The target is the Rho termination factor N-terminal domain-containing protein from an unclassified Cellulosilyticum.

Target sequence: MIIKALAKISIRQNGEIVTYVNGQEFEVSEEDAKRLIVLKVAENLDEANHNGQDNNNGYQDGDGYLSVKELEKMKKQDLVDYANTIGLELDFATKQPDLVHAITDYIEELNDDQL

Starting antibody Fv, numbered sequentially along each chain: VH: DVQLQESGPSLVKPSQTLSLTCSVTGDSVSDREWSWIRKFPGNRLEYMGFVDDQGQAYYNPSLKSRISITRDTSKNQYYLDLNSVTTEDTATYYCANDYSEYWGQGTLVTVSA VL: DIVLTQSPATLSVTPGNSVSLSCRASQSIRSYLHWYQQKSHESPRLLIKYATTLASGIPSRFSGSGSGTDFTLSINSVETEDFGMYFCQQSRTTSYTFGGGTKLEIK

The two are predicted to dock like this:
């Protein structure tokens, strides 16, 4: 399934991380595509092209990642799934607040490593 | 606002199961993670475990053979069962939310013959 | 398991003075360190989360610093309501270990 990124997405494939940026089109499994769309970090390519409209999401403010406020509202499954979209593997044995902290720490490292 | 209240027996005999209930108001038990923490005589705190928003429980490794944390979403309650207690399990037991911002008042449980 | 060592065990202070409480971890816990206050006959109260972040409703005279293995809770201009027990806790591992506590008492 081909989808369009609305935020930075990092997918682990065979031990390698591939990063897609806002506006970039890419192919993933139908299951992964549905999860990314539910998380509002991607949209269906047909919806983007058919409407002929640039959909700005709430991620265009700042660095293109979810904010702390958005992460704190998410349930554990959604946090683990989001972390996977940016290349971070997390464990369900971790409490939800610690997952949020792990994601924000990781995002800070990603921003520091750009350039 | 979230409120938590512990209930259960204040006296338990050695070798029995300690069973406590936490009643939650102001939030849904199914939407959050919920913890049990205890304070021993001498001011030592121990994190016992938690139940997640899917109903899966996670335990302090030191207790994993004796502890069970469960919930009943229809009653908006979650529970602690601690098996095979000894006098060393005498403590004040607290329930708390996932950020540990809201705690119950605590309930003293004495394990004595 | 990660051991948290708090020092001093007891700290006597005159109201209006400033103090610092130490928490040391047996191995790196990065920033996964939290501070609690417990007064007599009360439940613990979260003060600082993730080493430096002030919890909601906590006065700004409280602050936290440190990372890795060495952490400090600072109280600027201690007030009479600040006396009680202070605990650090780590959330790096599933044991969620607490420190042994520091008693802050009036001098």
């Amino acid at each position: 399934m081909i989808i369009k990124a609305l935020a930075k997405i990092s997918i682990r494939q065979n031990g390698e991380i591939v990063t897609y940026v806002n506006g970039q089109e890419f192919e993933v499994s139908e299951e992964d595509a549905k999860r990314l769309i539910v998380l509002k970090v991607a949209e269906n390519l047909d919806e983007a092209n058919h409407n002929g409209q640039d959909n700005n999401n709430g991620y265009q403010d700042g660095d293109g990642y979810l904010s702390v406020k958005e992460l704190e509202k998410m349930k554990k499954q959604d946090l683990v799934d989001y972390a996977n979209t940016i290349g971070l593997e997390l464990d369900f044995a971790t409490k939800q607040p610690d997952l949020v902290h792990a994601i924000t720490d990781y995002i800070e490292e990603l921003n520091d490593d750009q350039l | 606002d979230v409120q938590l209240q512990e209930s259960g027996p204040s006296l338990v005999k050695p070798s029995q199961t300690l069973s406590l209930t936490c009643s939650v108001t102001g939030d849904s038990v199914s939407d959050r993670e919920w913890s049990w923490i205890r304070k021993f005589p001498g001011n030592r705190l121990e994190y016992m475990g938690f139940v997640d928003d899917q109903g899966q429980a996670y335990y302090n490794p030191s207790l994993k053979s004796r502890i069970s944390i469960t919930r009943d979403t229809s009653k908006n309650q979650y529970y602690l069962d601690l098996n095979s207690v000894t006098t060393e399990d005498t403590a004040t037991y607290y329930c708390a939310n996932d950020y540990s911002e809201y705690w119950g008042q605590g309930t003293l449980v004495t394990v004595s013959a | 398991d990660i051991v948290l060592t708090q020092s001093p065990a007891t700290l006597s202070v005159t109201p209006g003075n400033s103090v610092s409480l130490s928490c040391r971890a047996s191995q790196s816990i990065r920033s996964y360190l939290h501070w609690y206050q417990q007064k007599s006959h009360e439940s613990p109260r979260l003060l600082i989360k993730y080493a430096t972040t002030l919890a909601s409703g906590i006065p700004s005279r409280f602050s936290g610093s440190g990372s890795g293995t060495d952490f400090t809770l600072s109280i600027n201009s201690v007030e009479t309501e600040d006396f009680g027990m202070y605990f650090c806790q780590q959330s790096r591992t599933t044991s969620y270990t607490f420190g042994g506590g520091t008693k802050l008492e009036i001098k």

Every structure and binding outcome here is a computed prediction, with no measured affinity behind it.

The first mutant combines VH S100->A with VL Y96->R, and binding to the target probably deteriorates relative to the starting design, our initial reference. VH S100 only grazes target K95, whereas VL Y96 packs against that lysine and hydrogen-bonds to its backbone. The mutant has no reliable pose, but an arginine beside a lysine could plausibly cause repulsion.

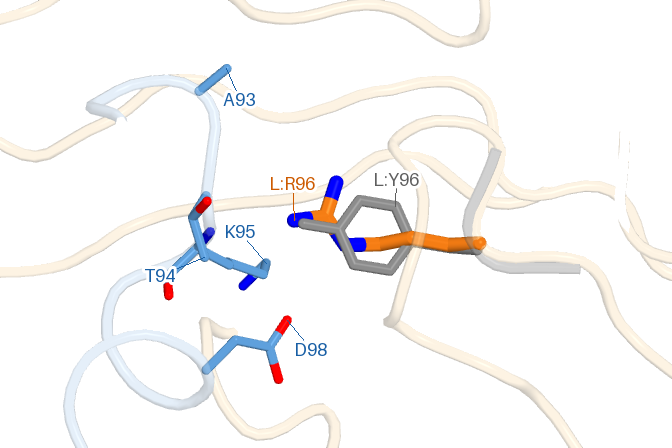
VL Y96->R is shown near target K95 and D98, with the old side chain gray, the new one orange and target residues blue. Dashes in these pictures mark polar contacts in a single prediction; the text counts only contacts that most of the models share.

With VH S35->G and VH D52->V, predicted engagement of the target wanes sharply. In the reference, VH S35 hydrogen-bonds to target K95 and VH D52 forms a salt bridge with target K76. The mutant cannot be placed with confidence, but neither glycine nor valine has a polar side chain to offer these lysines.

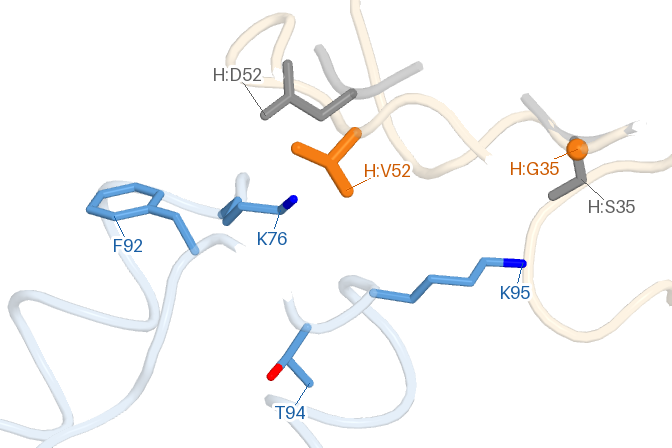
VH S35->G and D52->V are laid onto the earlier pose, near target K76 and K95.

Binding-wise, the mutant carrying VH F50->L, Y58->L and D98->P is predicted to be severely impaired. VH F50 packs on target K95, while VH Y58 lies against target F92 and A93 and hydrogen-bonds to the F92 backbone. VH D98 touches target P97 and bonds to target K95 through its own backbone. No dependable pose emerges. Leucines offer less flat surface than rings, and proline lacks a backbone NH, so any of the three could be responsible.

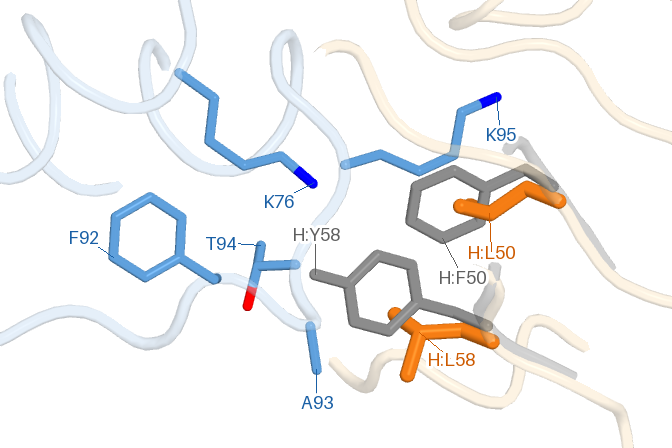
VH F50->L and Y58->L are laid onto the earlier pose, near target F92, A93 and K95.

The binder bearing VH S100->G and VL S95->P is expected to engage the target less tightly than the reference does. VH position 100 loses its faint touch on target K95, VL position 95 makes no steady contact either way, and VL Y96 gains a hydrogen bond to target D98. These contacts do not explain the decline; glycine and proline may alter how the loops sit.

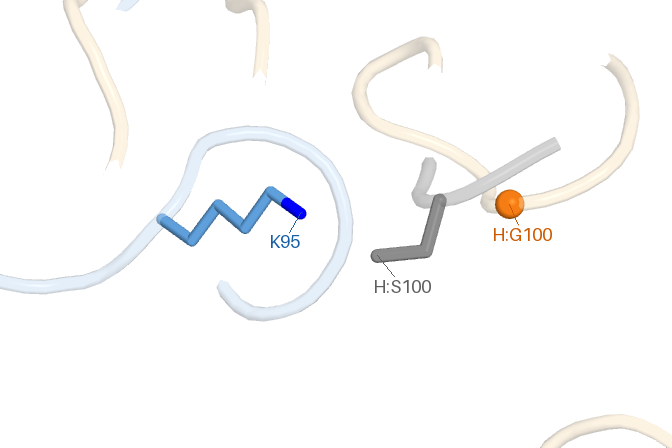
VH S100->G is shown beside target K95.

For VH D98->F with VL R30->H, the predicted binding verdict is much worse. VH D98 sits against target K95 and P97, and VL R30 forms salt bridges with target D105 and E109. The mutant's placement is uncertain. A shorter, mostly neutral histidine is unlikely to replace those bridges, and phenylalanine may crowd the VH loop.

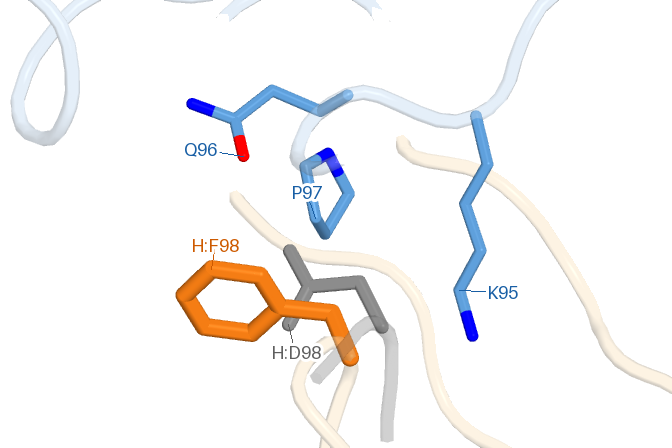
VH D98->F is shown near target K95, Q96 and P97.

For the VH Q54->I and VL S31->T mutant, binding probably improves. VL T31 keeps the serine's hydrogen bond to target H101 while adding a methyl group. VH position 54 has no steady contact before or after, and VH Y58 loses its bond to the target F92 backbone, so the contacts leave the gain unexplained. Both changes enter the reference.

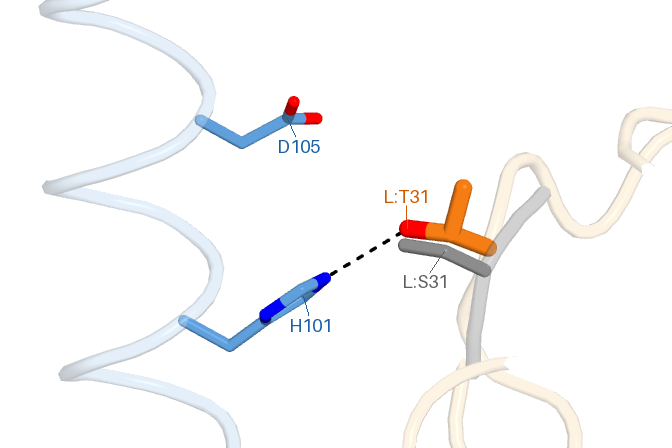
VL S31->T is shown with target H101 and D105.

With VH F50->H, VL T94->Q and VL Y96->D, predicted engagement stays about the same. VL D96 trades the tyrosine's packing and backbone bond for a salt bridge with target K95. VH H50 still packs on that lysine but gives up target A93, which VL Q94 touches just as threonine does. VH D53 gains packing and a backbone hydrogen bond at target K76. Gains and losses may cancel, and the reference stands.

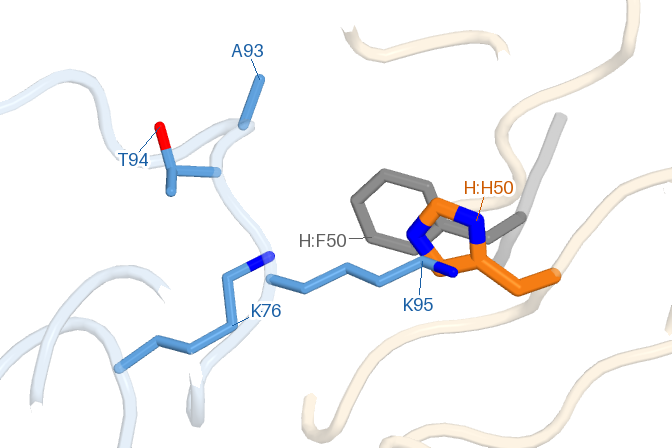
VH F50->H is shown near target K76, A93 and K95.

Binding-wise, the mutant with VH F50->D and VL Y32->L is predicted to be greatly impaired. In the reference, VH F50 covers target A93 and K95, while VL Y32 packs on target D98 and H101 and bonds to the backbone of target A102. No trustworthy pose is found. Losing two rings may cost more than an acid near the lysine can repay.

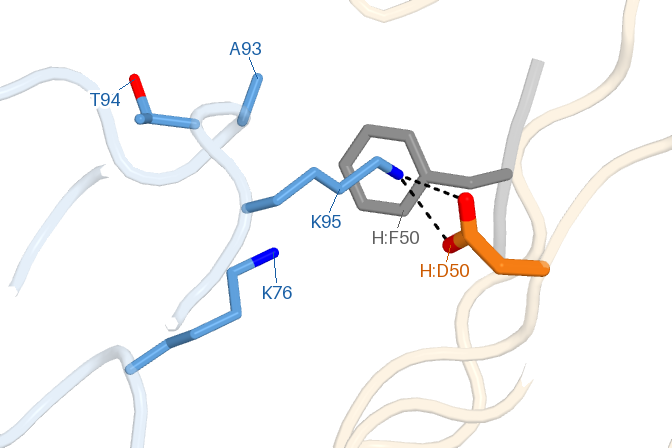
VH F50->D is shown near target A93, T94 and K95.

The binder bearing VH Y99->K, VL Y32->F and VL Y96->D is expected to engage the target more tightly than the reference does. VH K99 packs on target P97 as the tyrosine does. VL F32 lacks the hydroxyl and its hydrogen bond, but packs along target D98, H101 and A102. VL D96 forms a salt bridge with target K95, despite lying near the like-charged target D98, and VH D53 gains one with target K75. Better charge pairing may contribute, though no change is tested alone. All three are carried forward.

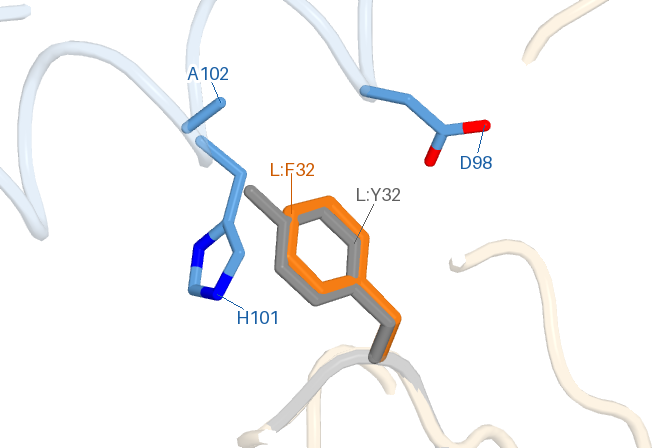
VL Y32->F is shown with target D98, H101 and A102, the old binder laid onto the new pose.

For VH D31->I with VL F32->R, the predicted verdict is far worse. VH position 31 loses a marginal contact with target K75. VL R32 merely brushes target H101 and A102, where phenylalanine packs against both and against target D98. VL Y50 also loses its bond to the target D98 backbone. This helical surface seems to suit a ring better than a flexible, charged chain.

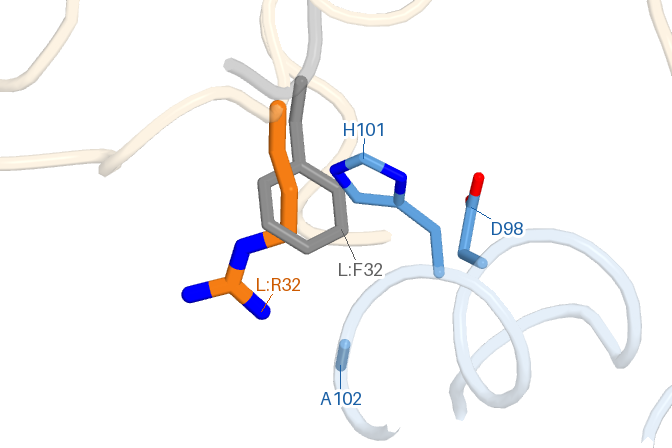
VL F32->R is shown against target D98, H101 and A102.

For the VL S91->G and D96->F mutant, binding probably deteriorates greatly. Glycine cannot keep the serine's hydrogen bond to target D98, and VL F96 packs on target K95 without pairing with its charge. VH F50 and Y58 also lose their packing on target A93 and F92, respectively. Packing alone appears a poor substitute for the two polar links.

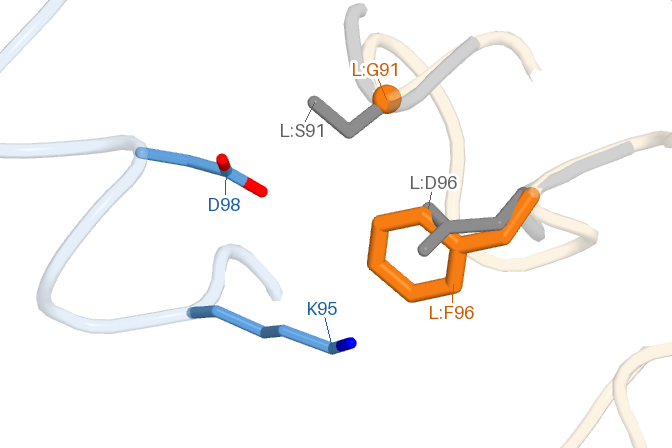
VL S91->G and D96->F are shown with target K95 and D98.

With VL H34->P and Y50->F, predicted engagement falls steeply. VL Y50 hydrogen-bonds to target D98 and to the backbone at target P97 and D98; phenylalanine retains only the packing on target H101. VL position 34 loses a slight touch on target D98, and VH Y47 loses its hydrogen bond to target K95. The missing hydroxyl is a likely cause, although proline may also distort the binder.

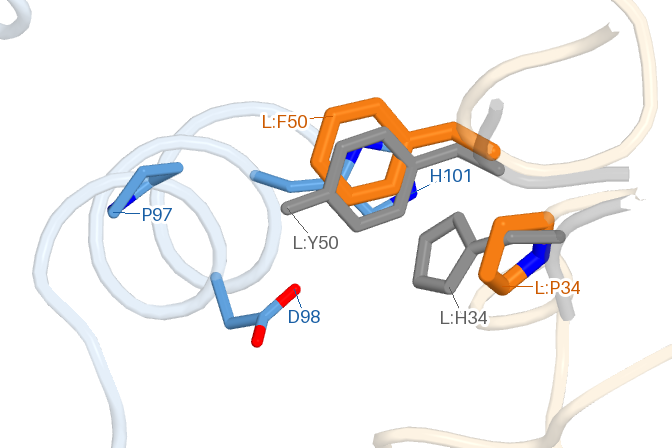
VL H34->P and Y50->F are shown near target P97, D98 and H101.

Binding-wise, the mutant with VH D53->E, VL R30->A and VL S91->G is predicted to be heavily impaired. VH E53 exchanges a salt bridge with target K75 for packing on target K75 and K76 and a bond to the K76 backbone. VL A30 drops what is by now only a weak contact with target D105 and E109. VL G91 again forfeits the hydrogen bond to target D98, and the same VH packing on target F92 and A93 disappears. That repetition suggests, without proving, that the serine helps seat the interface.

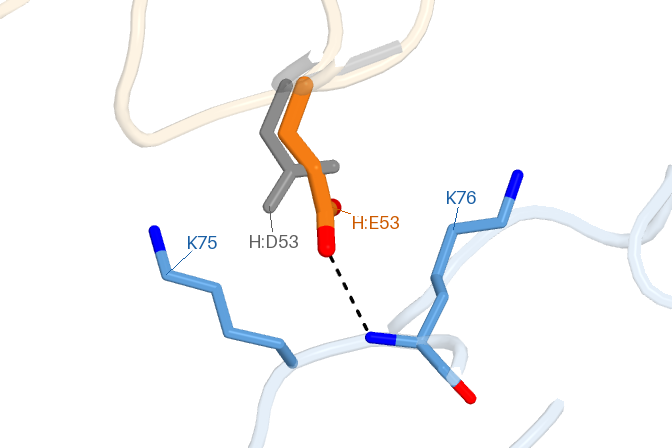
VH D53->E is shown beside target K75 and K76.

The binder bearing VL Y50->Q and S91->K is expected to engage the target far less tightly than the reference does. Both original residues hydrogen-bond to target D98, and the mutant has no convincing pose. Lysine complements that aspartate in charge, but may be too long for a site that fits serine, while glutamine lacks the ring that rests on target H101.

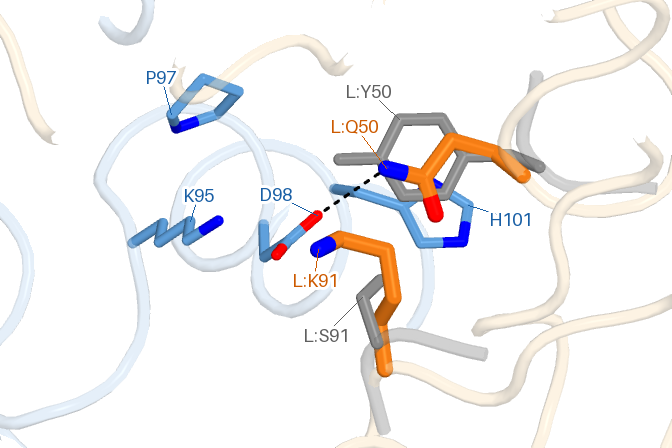
VL Y50->Q and S91->K are shown near target K95, P97, D98 and H101.

For VH F50->H with VL T94->V, the predicted verdict is better. VH H50 keeps the packing on target K95 but leaves target A93, which VL V94 now meets with an entirely nonpolar side chain. VH R32 gains a hydrogen bond to target Q96, VH I54 reaches target F92, and the salt bridge with target K75 passes from VH D53 to D31. Meanwhile, VH E33 stops packing on target Q96 and VH Y47 loses its bond to target K95. The histidine also appears in an earlier mutant with no net gain, so the benefit may depend on its companions. Both changes join the reference.

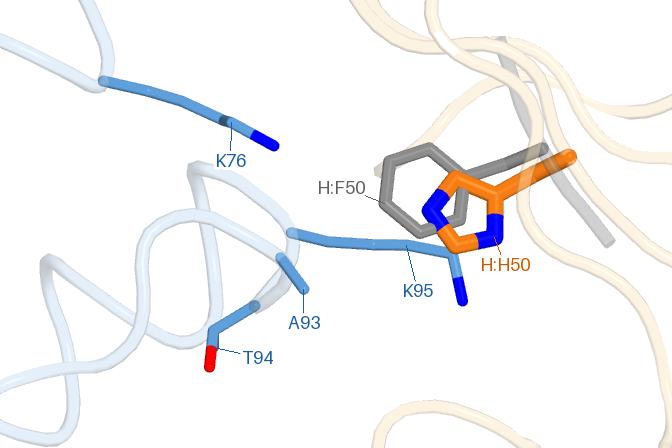
VH F50->H is shown with target K76, A93, T94 and K95.

For the VH E33->D and VL S95->P mutant, binding probably remains about the same. The shorter acid keeps the salt bridge with target K76, the packing on target K95 and the bond to the target Q96 backbone, though it no longer packs on K76. VL position 95 stays out of contact. VH H50 gains a bond to the target A93 backbone, and VH D52 and I54 reach target R12, while VH R32 and I54 let go of target Q96 and F92, respectively. The exchange appears even, and the reference is kept.

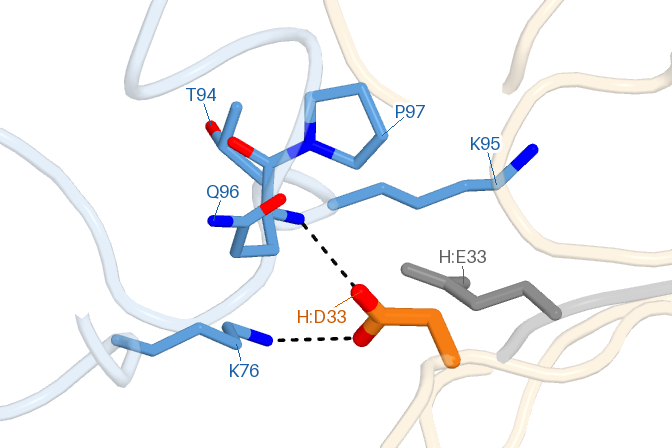
VH E33->D is shown near target K76, K95 and Q96.

The best design overall therefore carries VH F50->H, Q54->I and Y99->K with VL S31->T, Y32->F, T94->V and Y96->D. It has a confidently modelled interface and is predicted to bind far better than the starting design.

Final sequence: VH: DVQLQESGPSLVKPSQTLSLTCSVTGDSVSDREWSWIRKFPGNRLEYMGHVDDIGQAYYNPSLKSRISITRDTSKNQYYLDLNSVTTEDTATYYCANDKSEYWGQGTLVTVSA VL: DIVLTQSPATLSVTPGNSVSLSCRASQSIRTFLHWYQQKSHESPRLLIKYATTLASGIPSRFSGSGSGTDFTLSINSVETEDFGMYFCQQSRTVSDTFGGGTKLEIK

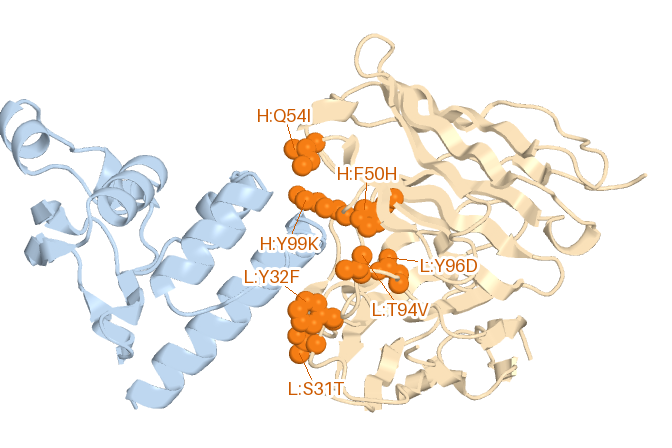
The whole final complex is shown with the target pale blue, the binder pale orange and side chains that differ from the start as orange spheres.

For this target, the predictions favor acids facing its lysines: VH D31 at K75, VH D52 and either acid at VH 33 at K76, and VL D96 at K95. They favor hydroxyls at VL Y50 and S91 for target D98, with VL T31 bonding to target H101 and VL R30 facing target D105 and E109. Rings suit VL 32 along the target helix and VH 50 against target K95, while VH I54, VH Y58 and VL V94 cover target F92 and A93.

Because every mutant combines changes, the warnings are inferences. The predictions argue against removing the hydroxyls around target D98, replacing the interface rings at VH 50 or VL 32 with leucine or charged side chains, putting arginine at VL 96 beside target K95, and substituting proline or phenylalanine for VH D98.